Q: The target is small ribosomal subunit protein mS25 from Pocilloporidae: MNIHSGKIGRYAVQKTIEHLKRCNVVLDQNVKEMRINIPKPEPRGAERFFYENVPQLKFKNPHVEFSGSQNQSEQAELLIKFSDERQERILLAEKEPSQIMQEVVKNAAATSSSE

The starting minibinder is: SNPMSMDERFNLFMEVLNAKPGEFEALIKKAMKMLEQVMQADYPDQEEKEFTIRMLITMLALLKAQ

Co-folded model of the target and the binder:
Amino acid sequence: MNIHSGKIGRYAVQKTIEHLKRCNVVLDQNVKEMRINIPKPEPRGAERFFYENVPQLKFKNPHVEFSGSQNQSEQAELLIKFSDERQERILLAEKEPSQIMQEVVKNAAATSSSE
Amino acid sequence: SNPMSMDERFNLFMEVLNAKPGEFEALIKKAMKMLEQVMQADYPDQEEKEFTIRMLITMLALLKAQ
Repeated sequence: MNIHSGKIGRYAVQKTIEHLKRCNVVLDQNVKEMRINIPKPEPRGAERFFYENVPQLKFKNPHVEFSGSQNQSEQAELLIKFSDERQERILLAEKEPSQIMQEVVKNAAATSSSE
Repeated sequence: SNPMSMDERFNLFMEVLNAKPGEFEALIKKAMKMLEQVMQADYPDQEEKEFTIRMLITMLALLKAQ
């Protein structure tokens, strides 16, 4: 009997929607794609970033295409691809989600036009 | 009796991240059905169960927030 599962899920979903809306990371409009590779066994920080922060980035930056793989012959990495064909690579091993997000912001956040 | 493998979880999450508006309702139904199955399943590793539940909730949140 499933009397509370829908109710519990609805509350948790609404709470998570509120977390998505609080994201303030705006990526450069020239960011086209972000590809994440999380080989097994998954680095804990990279997995948490993927689960907790990639959705925030997608919600705030819907123009960005996200793709992913679990390729064991490559290291844990996030590849950022720009419309001008530039690429930036962020290594994910042994990093916390906040450190990974800081590198995303450094490499890909929207630039102020106040030159 | 794990109703959702790690590979299935990863793949569904990627489908949700790239979902188009015409896919939202189908993916919501799929994620809700899987969430019900996971919540009722007997997992040997409770951390894995809780992680899977959290990922499914995140998928639903993303689909419903548009």

A: All structures and outcomes here are computed predictions, plausible but unconfirmed by measurement.

Q: With the starting binder as the reference, what does L62Y in helix 3 do?

A: It is predicted to bind about as well. Leu62 lies against target Leu20 and Phe59; tyrosine keeps Phe59 and trades Leu20 for Pro55 and Lys58, apparently an even exchange. Only improvements are carried forward, so the reference stays.

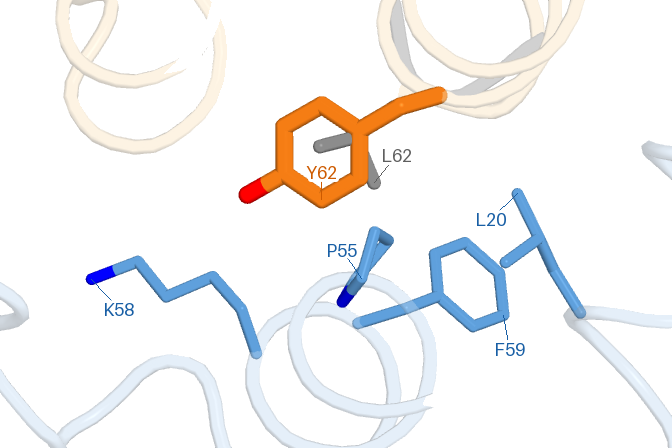
L62Y, with the old side chain gray, the new one orange, and target Leu20, Pro55, Lys58 and Phe59 blue. Dashes in these pictures mark polar contacts in a single prediction; the text goes by what most predictions agree on, which may be fewer bonds.

Q: What about L17D in helix 1 with M39T in helix 2?

A: This candidate is predicted to bind far worse. Leu17 nestles against target Phe50, Val54 and Lys58. Aspartate forms a salt bridge and a backbone hydrogen bond with Lys58 but gives up that packing, probably a poor trade on a nonpolar patch. Thr39 also loses methionine's contact with target Ser5, so either mutation may contribute.

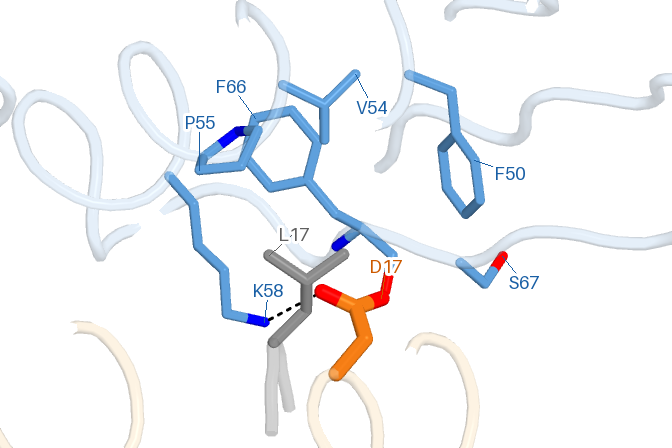
L17D beside target Phe50, Val54 and Lys58.

Q: And A65L, near the end of helix 3?

A: Predicted binding is worse. Leucine keeps alanine's contacts with target Ile17 and Phe59 and adds Leu20, so the contacts don't explain the decline. Space may be tight here.

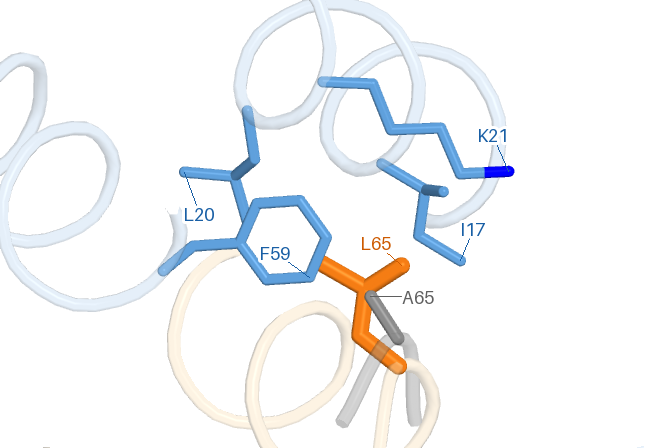
A65L near target Ile17, Leu20 and Phe59.

Q: How do N2H in a loop and R54P in helix 3 fare?

A: The pair is predicted to bind much like the reference. Neither residue at position 2 holds onto the target, and proline removes only Arg54's glancing contact with target Glu52. Proline often disrupts helices, but no net cost appears.

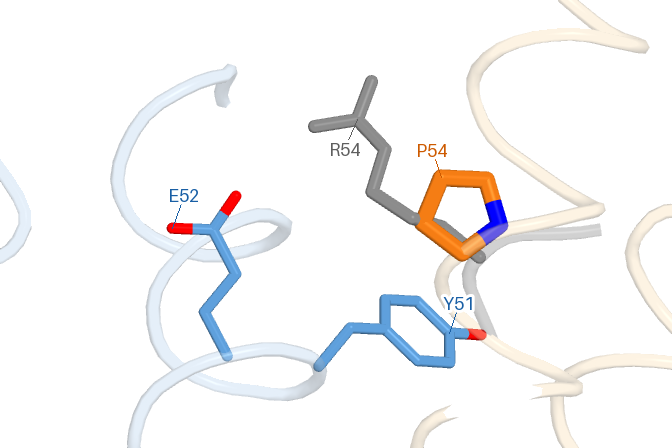
R54P near target Tyr51 and Glu52.

Q: What about F24R and Q40N, both in helix 2?

A: Predicted binding is essentially unchanged. Neither position has a lasting target contact before or after, which probably explains the tolerance.

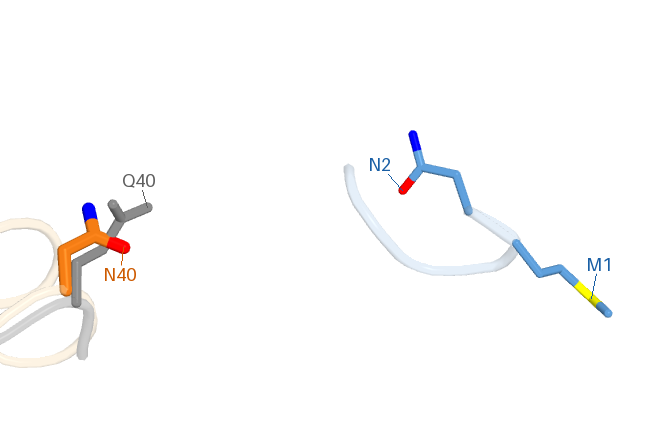
Q40N with target Met1 and Asn2.

Q: And E36N in the same helix?

A: It is predicted to bind similarly. The mutation removes a negative charge, but neither side chain steadily engages the target.

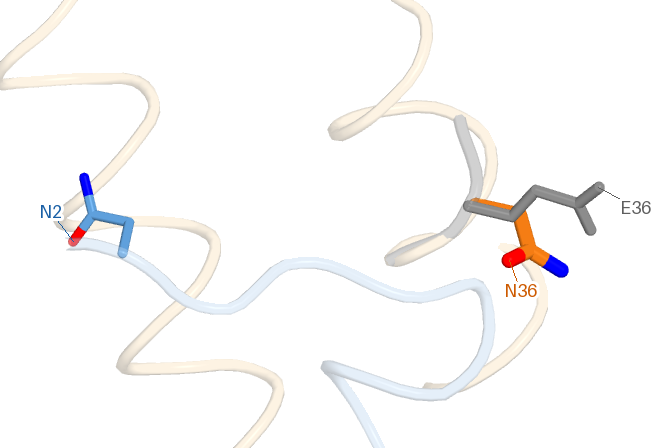
E36N with target Asn2.

Q: What happens with F51W and A61S in helix 3?

A: Modelled binding stays about level. Binder Phe51 rests on target Glu47 and Tyr51, whereas tryptophan rests on Arg48. Ala61 touches target Thr16 and Ile17; serine keeps Thr16 and hydrogen bonds to the backbone of Val13. The new contacts may offset those lost.

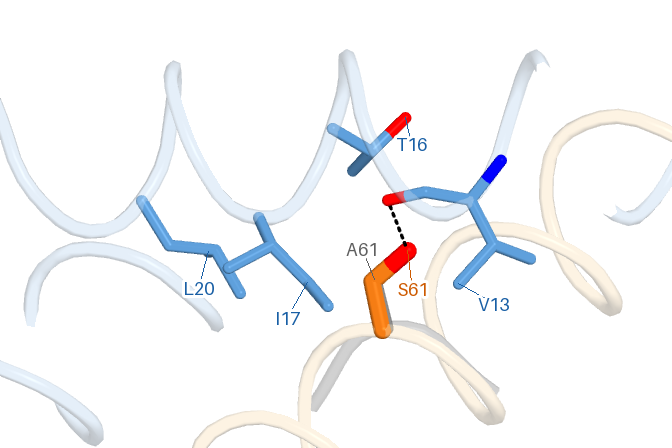
A61S among target Val13, Thr16 and Ile17.

Q: How about F10Q with M14H in helix 1?

A: Together they are predicted to bind far worse. The Phe10 ring covers target Phe50 and the stretch from Gly68 to Gln70. Glutamine hydrogen bonds to target Glu42 and Gln70 but retains packing only with Gln70. His14 keeps methionine's contacts with target Phe50 and Gly68, hydrogen bonds to the Gly68 backbone, and trades Ser67 for Ser69 and Gln70. Binder Leu62 also loses target Leu20. Losing the large nonpolar ring is a plausible cause, though it isn't isolated.

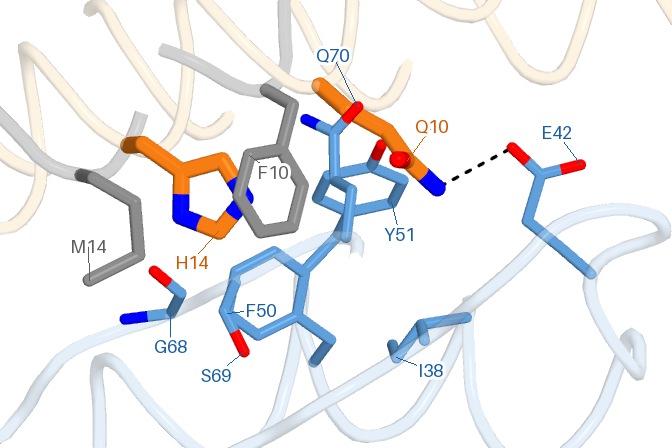
F10Q and M14H with target Glu42, Phe50, Gly68 and Gln70.

Q: And F10W with I57Q in helix 3?

A: This candidate is predicted to bind about equally well. Trp10 preserves phenylalanine's contacts and adds target Ile38, suggesting that the site accepts either ring. At position 57, glutamine keeps target Val13 but loses Ala12.

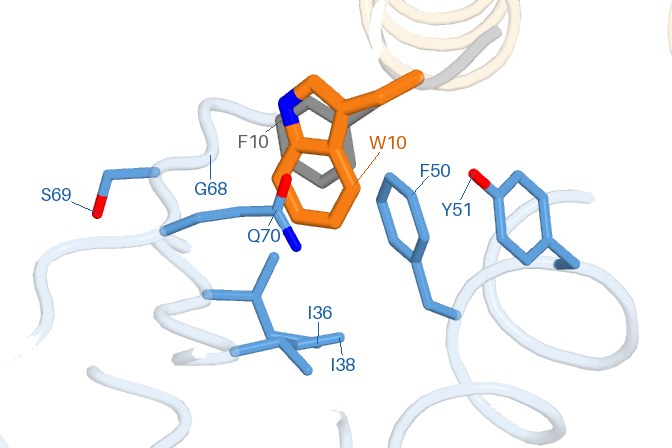
F10W near target Ile38, Phe50 and Gly68.

Q: What do M14Q and Q37E do?

A: They leave predicted binding about the same. Gln14 loses target Phe50 but stays against Ser67 and Gly68, hydrogen bonding to the latter's backbone, which may compensate. Position 37 in helix 2 has no stable contact either way. Binder Leu17 and Leu62 lose their packing with target Lys58 and Phe59, respectively.

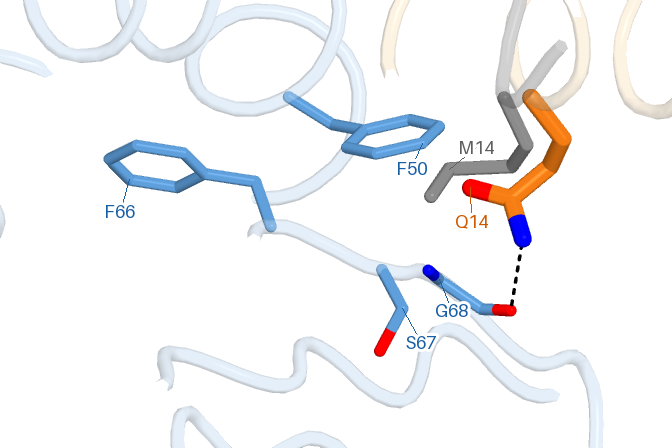
M14Q beside target Phe50, Ser67 and Gly68.

Q: What about F10S with R54W?

A: That pair is predicted to bind worse. Ser10 hydrogen bonds to target Tyr51 but loses all the ring's packing, and Trp54 merely grazes Tyr51. Binder Met14 shifts from target Ser67 to Ser69 and Gln70, and binder Leu17 from Lys58 to Ser67. Again, a polar residue seems a poor substitute for Phe10, although two mutations are involved.

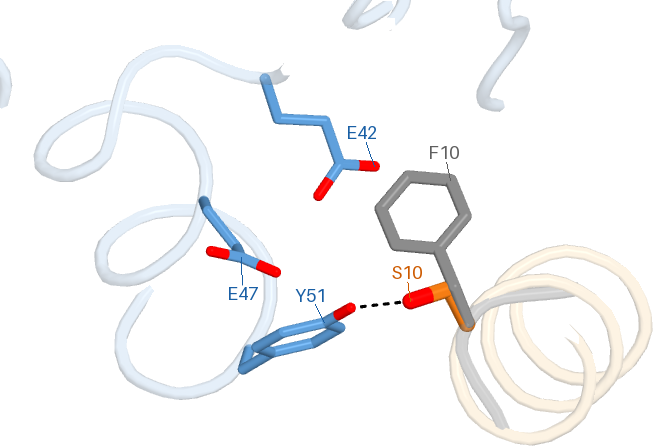
F10S, with the old binder laid onto the new pose, near target Glu42, Glu47 and Tyr51.

Q: How do M6K in helix 1 and L60I in helix 3 fare?

A: They are predicted to bind better, and this candidate becomes the reference. Met6 only brushes Glu42 in a target loop, whereas positively charged lysine forms a salt bridge with it. Ile60 touches target Val13, as leucine does. The bridge is the more visible change, but either mutation could supply the gain.

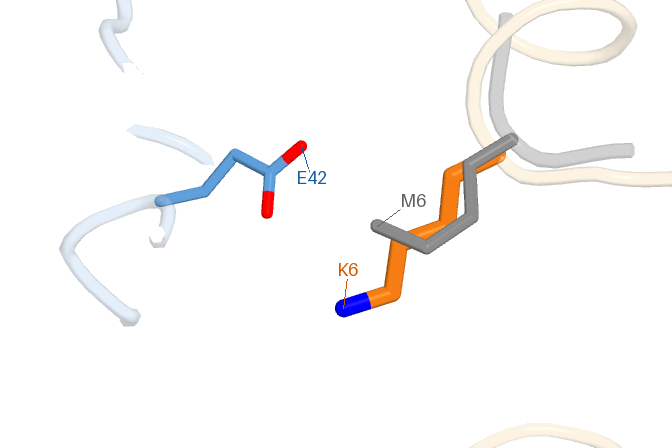
M6K beside target Glu42.

Q: On that reference, what does F51M do?

A: Expected binding is about the same. Methionine keeps target Glu47 and loses Tyr51. Meanwhile binder Arg9 gains a hydrogen bond to that tyrosine and binder Met14 reaches target Phe66, perhaps making up the difference.

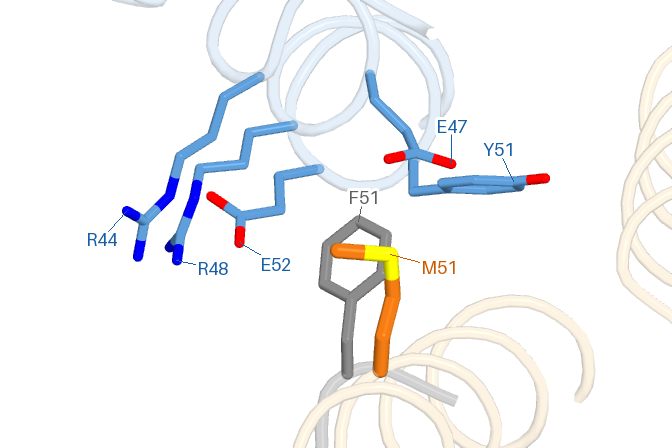
F51M near target Glu47, Arg48 and Tyr51.

Q: And F13I in helix 1?

A: It is predicted to bind comparably. Phe13 sits against target Phe50, Tyr51 and Pro55, and the smaller isoleucine keeps both aromatic partners. Binder Met59 picks up Pro55, while binder Leu62 loses target Leu20. A ring appears dispensable here.

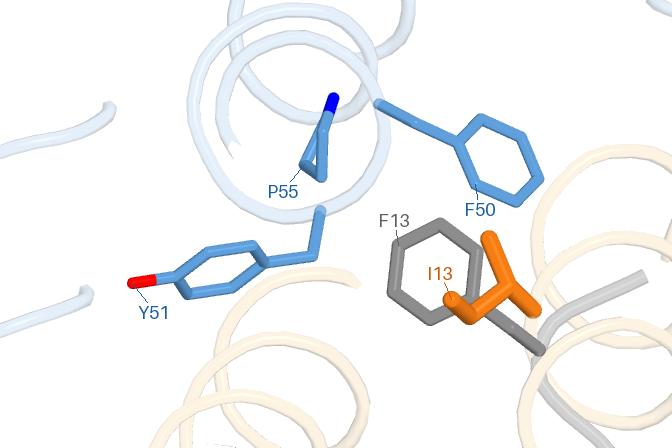
F13I with target Phe50, Tyr51 and Pro55.

Q: What about K6N?

A: Predicted binding hardly changes. Asparagine loses the salt bridge and only skims target Glu42 and Tyr51, which cautions against crediting the earlier gain to that bridge alone. The reference keeps Lys6.

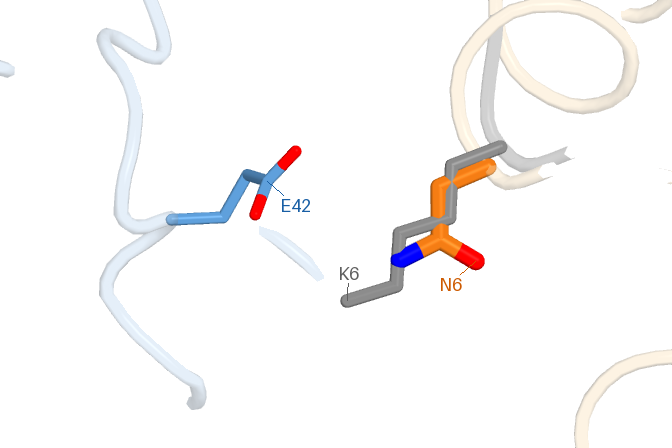
K6N beside target Glu42.

Q: And D7S with M14Q, both in helix 1?

A: This candidate is predicted to bind about as well. Ser7 replaces aspartate's salt bridge to target Lys40 with a hydrogen bond. Gln14 again bonds to the target's Gly68 backbone while losing Phe50 and Ser67, and binder Leu17 loses its packing with target Lys58. The polar replacements seem adequate.

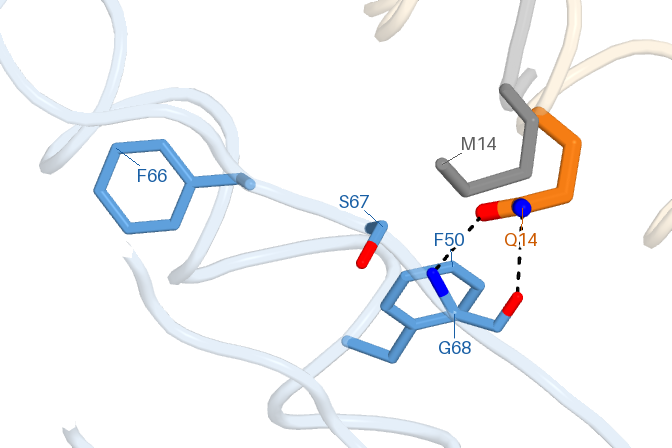
M14Q near target Phe50, Ser67 and Gly68.

Q: What does F13M do?

A: It is predicted to bind better and joins the reference. Methionine meets the same target residues as phenylalanine, Phe50, Tyr51 and Pro55, so contacts alone don't explain the gain. Its flexible chain may fit this nonpolar patch better than a rigid ring or branched isoleucine.

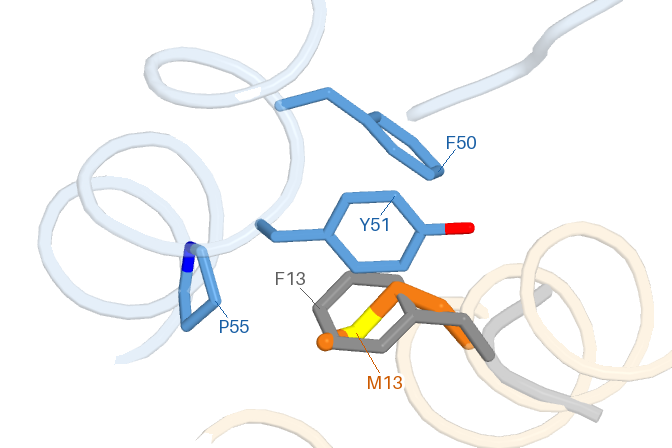
F13M with target Phe50, Tyr51 and Pro55.

Q: How about M55A in helix 3?

A: Predicted binding is better, making this the reference. Alanine still touches target Tyr51. Binder Arg9 gains a hydrogen bond to that tyrosine, binder Glu47 a salt bridge to target Arg44, and binder Phe51 a contact with target Arg48, while binder Arg54 loses a salt bridge to target Glu52. Removing bulk may let the neighbours settle against the target helix.

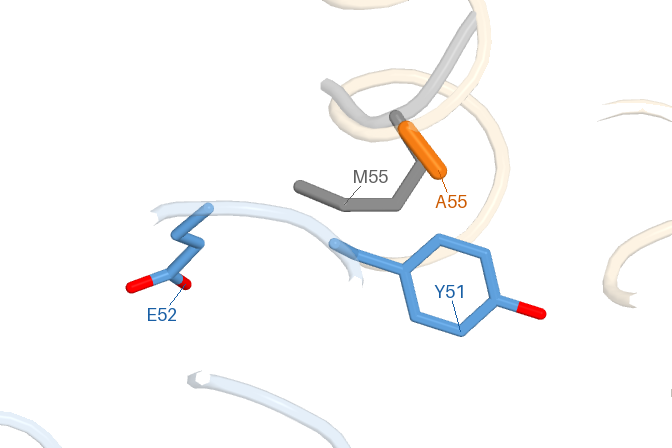
M55A beside target Tyr51 and Glu52.

Q: And M14S with I57K?

A: The pair is predicted to bind about the same, so neither is kept. Ser14 only faintly contacts target Phe50 and Gly68, and Lys57 keeps target Ala12 but loses Val13. Binder Arg9 loses its hydrogen bond to target Tyr51, and binder Leu17 releases target Lys58. New packing by binder Phe10, Met39 and Phe51, against target Ile38, Ile8 and Glu52 respectively, may compensate.

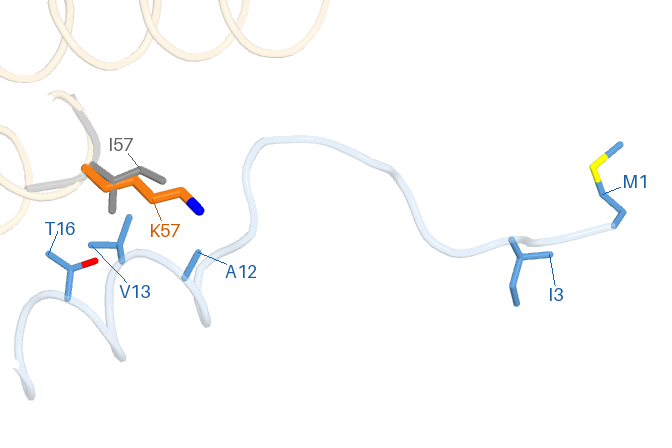
I57K near target Ala12, Val13 and Thr16.

Q: Which candidate is best overall?

A: The one carrying M6K, F13M, M55A and L60I. It is predicted to bind far better than the start, with a confidently modelled interface.

Its sequence is: SNPMSKDERFNLMMEVLNAKPGEFEALIKKAMKMLEQVMQADYPDQEEKEFTIRALITMIALLKAQ

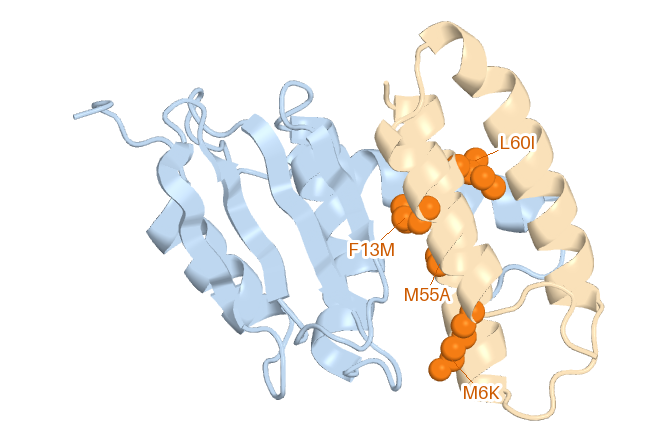
The final complex, with the target pale blue, the binder pale orange, and side chains that differ from the start as orange spheres.

Q: What does this target want from a binder?

A: The predictions favor nonpolar packing from helices 1 and 3. On helix 1, that means an aromatic ring at position 10, methionine at 13 and leucine at 17, all gathered around target Phe50. On helix 3, they favor alanine at 55 against target Tyr51, with binder Ile57, Ile60, Ala61, Leu62 and Ala65 covering the surface around target Val13, Ile17 and Phe59.

Binder Lys6, Asp7, Arg9 and Glu47 pair with target Glu42, Lys40, Glu47 and Arg44, respectively, though neutral polar residues are tolerated at 6 and 7. Positions 14, 51 and 57 also allow variety. The predictions argue against extra bulk at 65 and, judging from paired mutations, against polar residues at 10 or aspartate at 17, even when these make new hydrogen bonds or a salt bridge.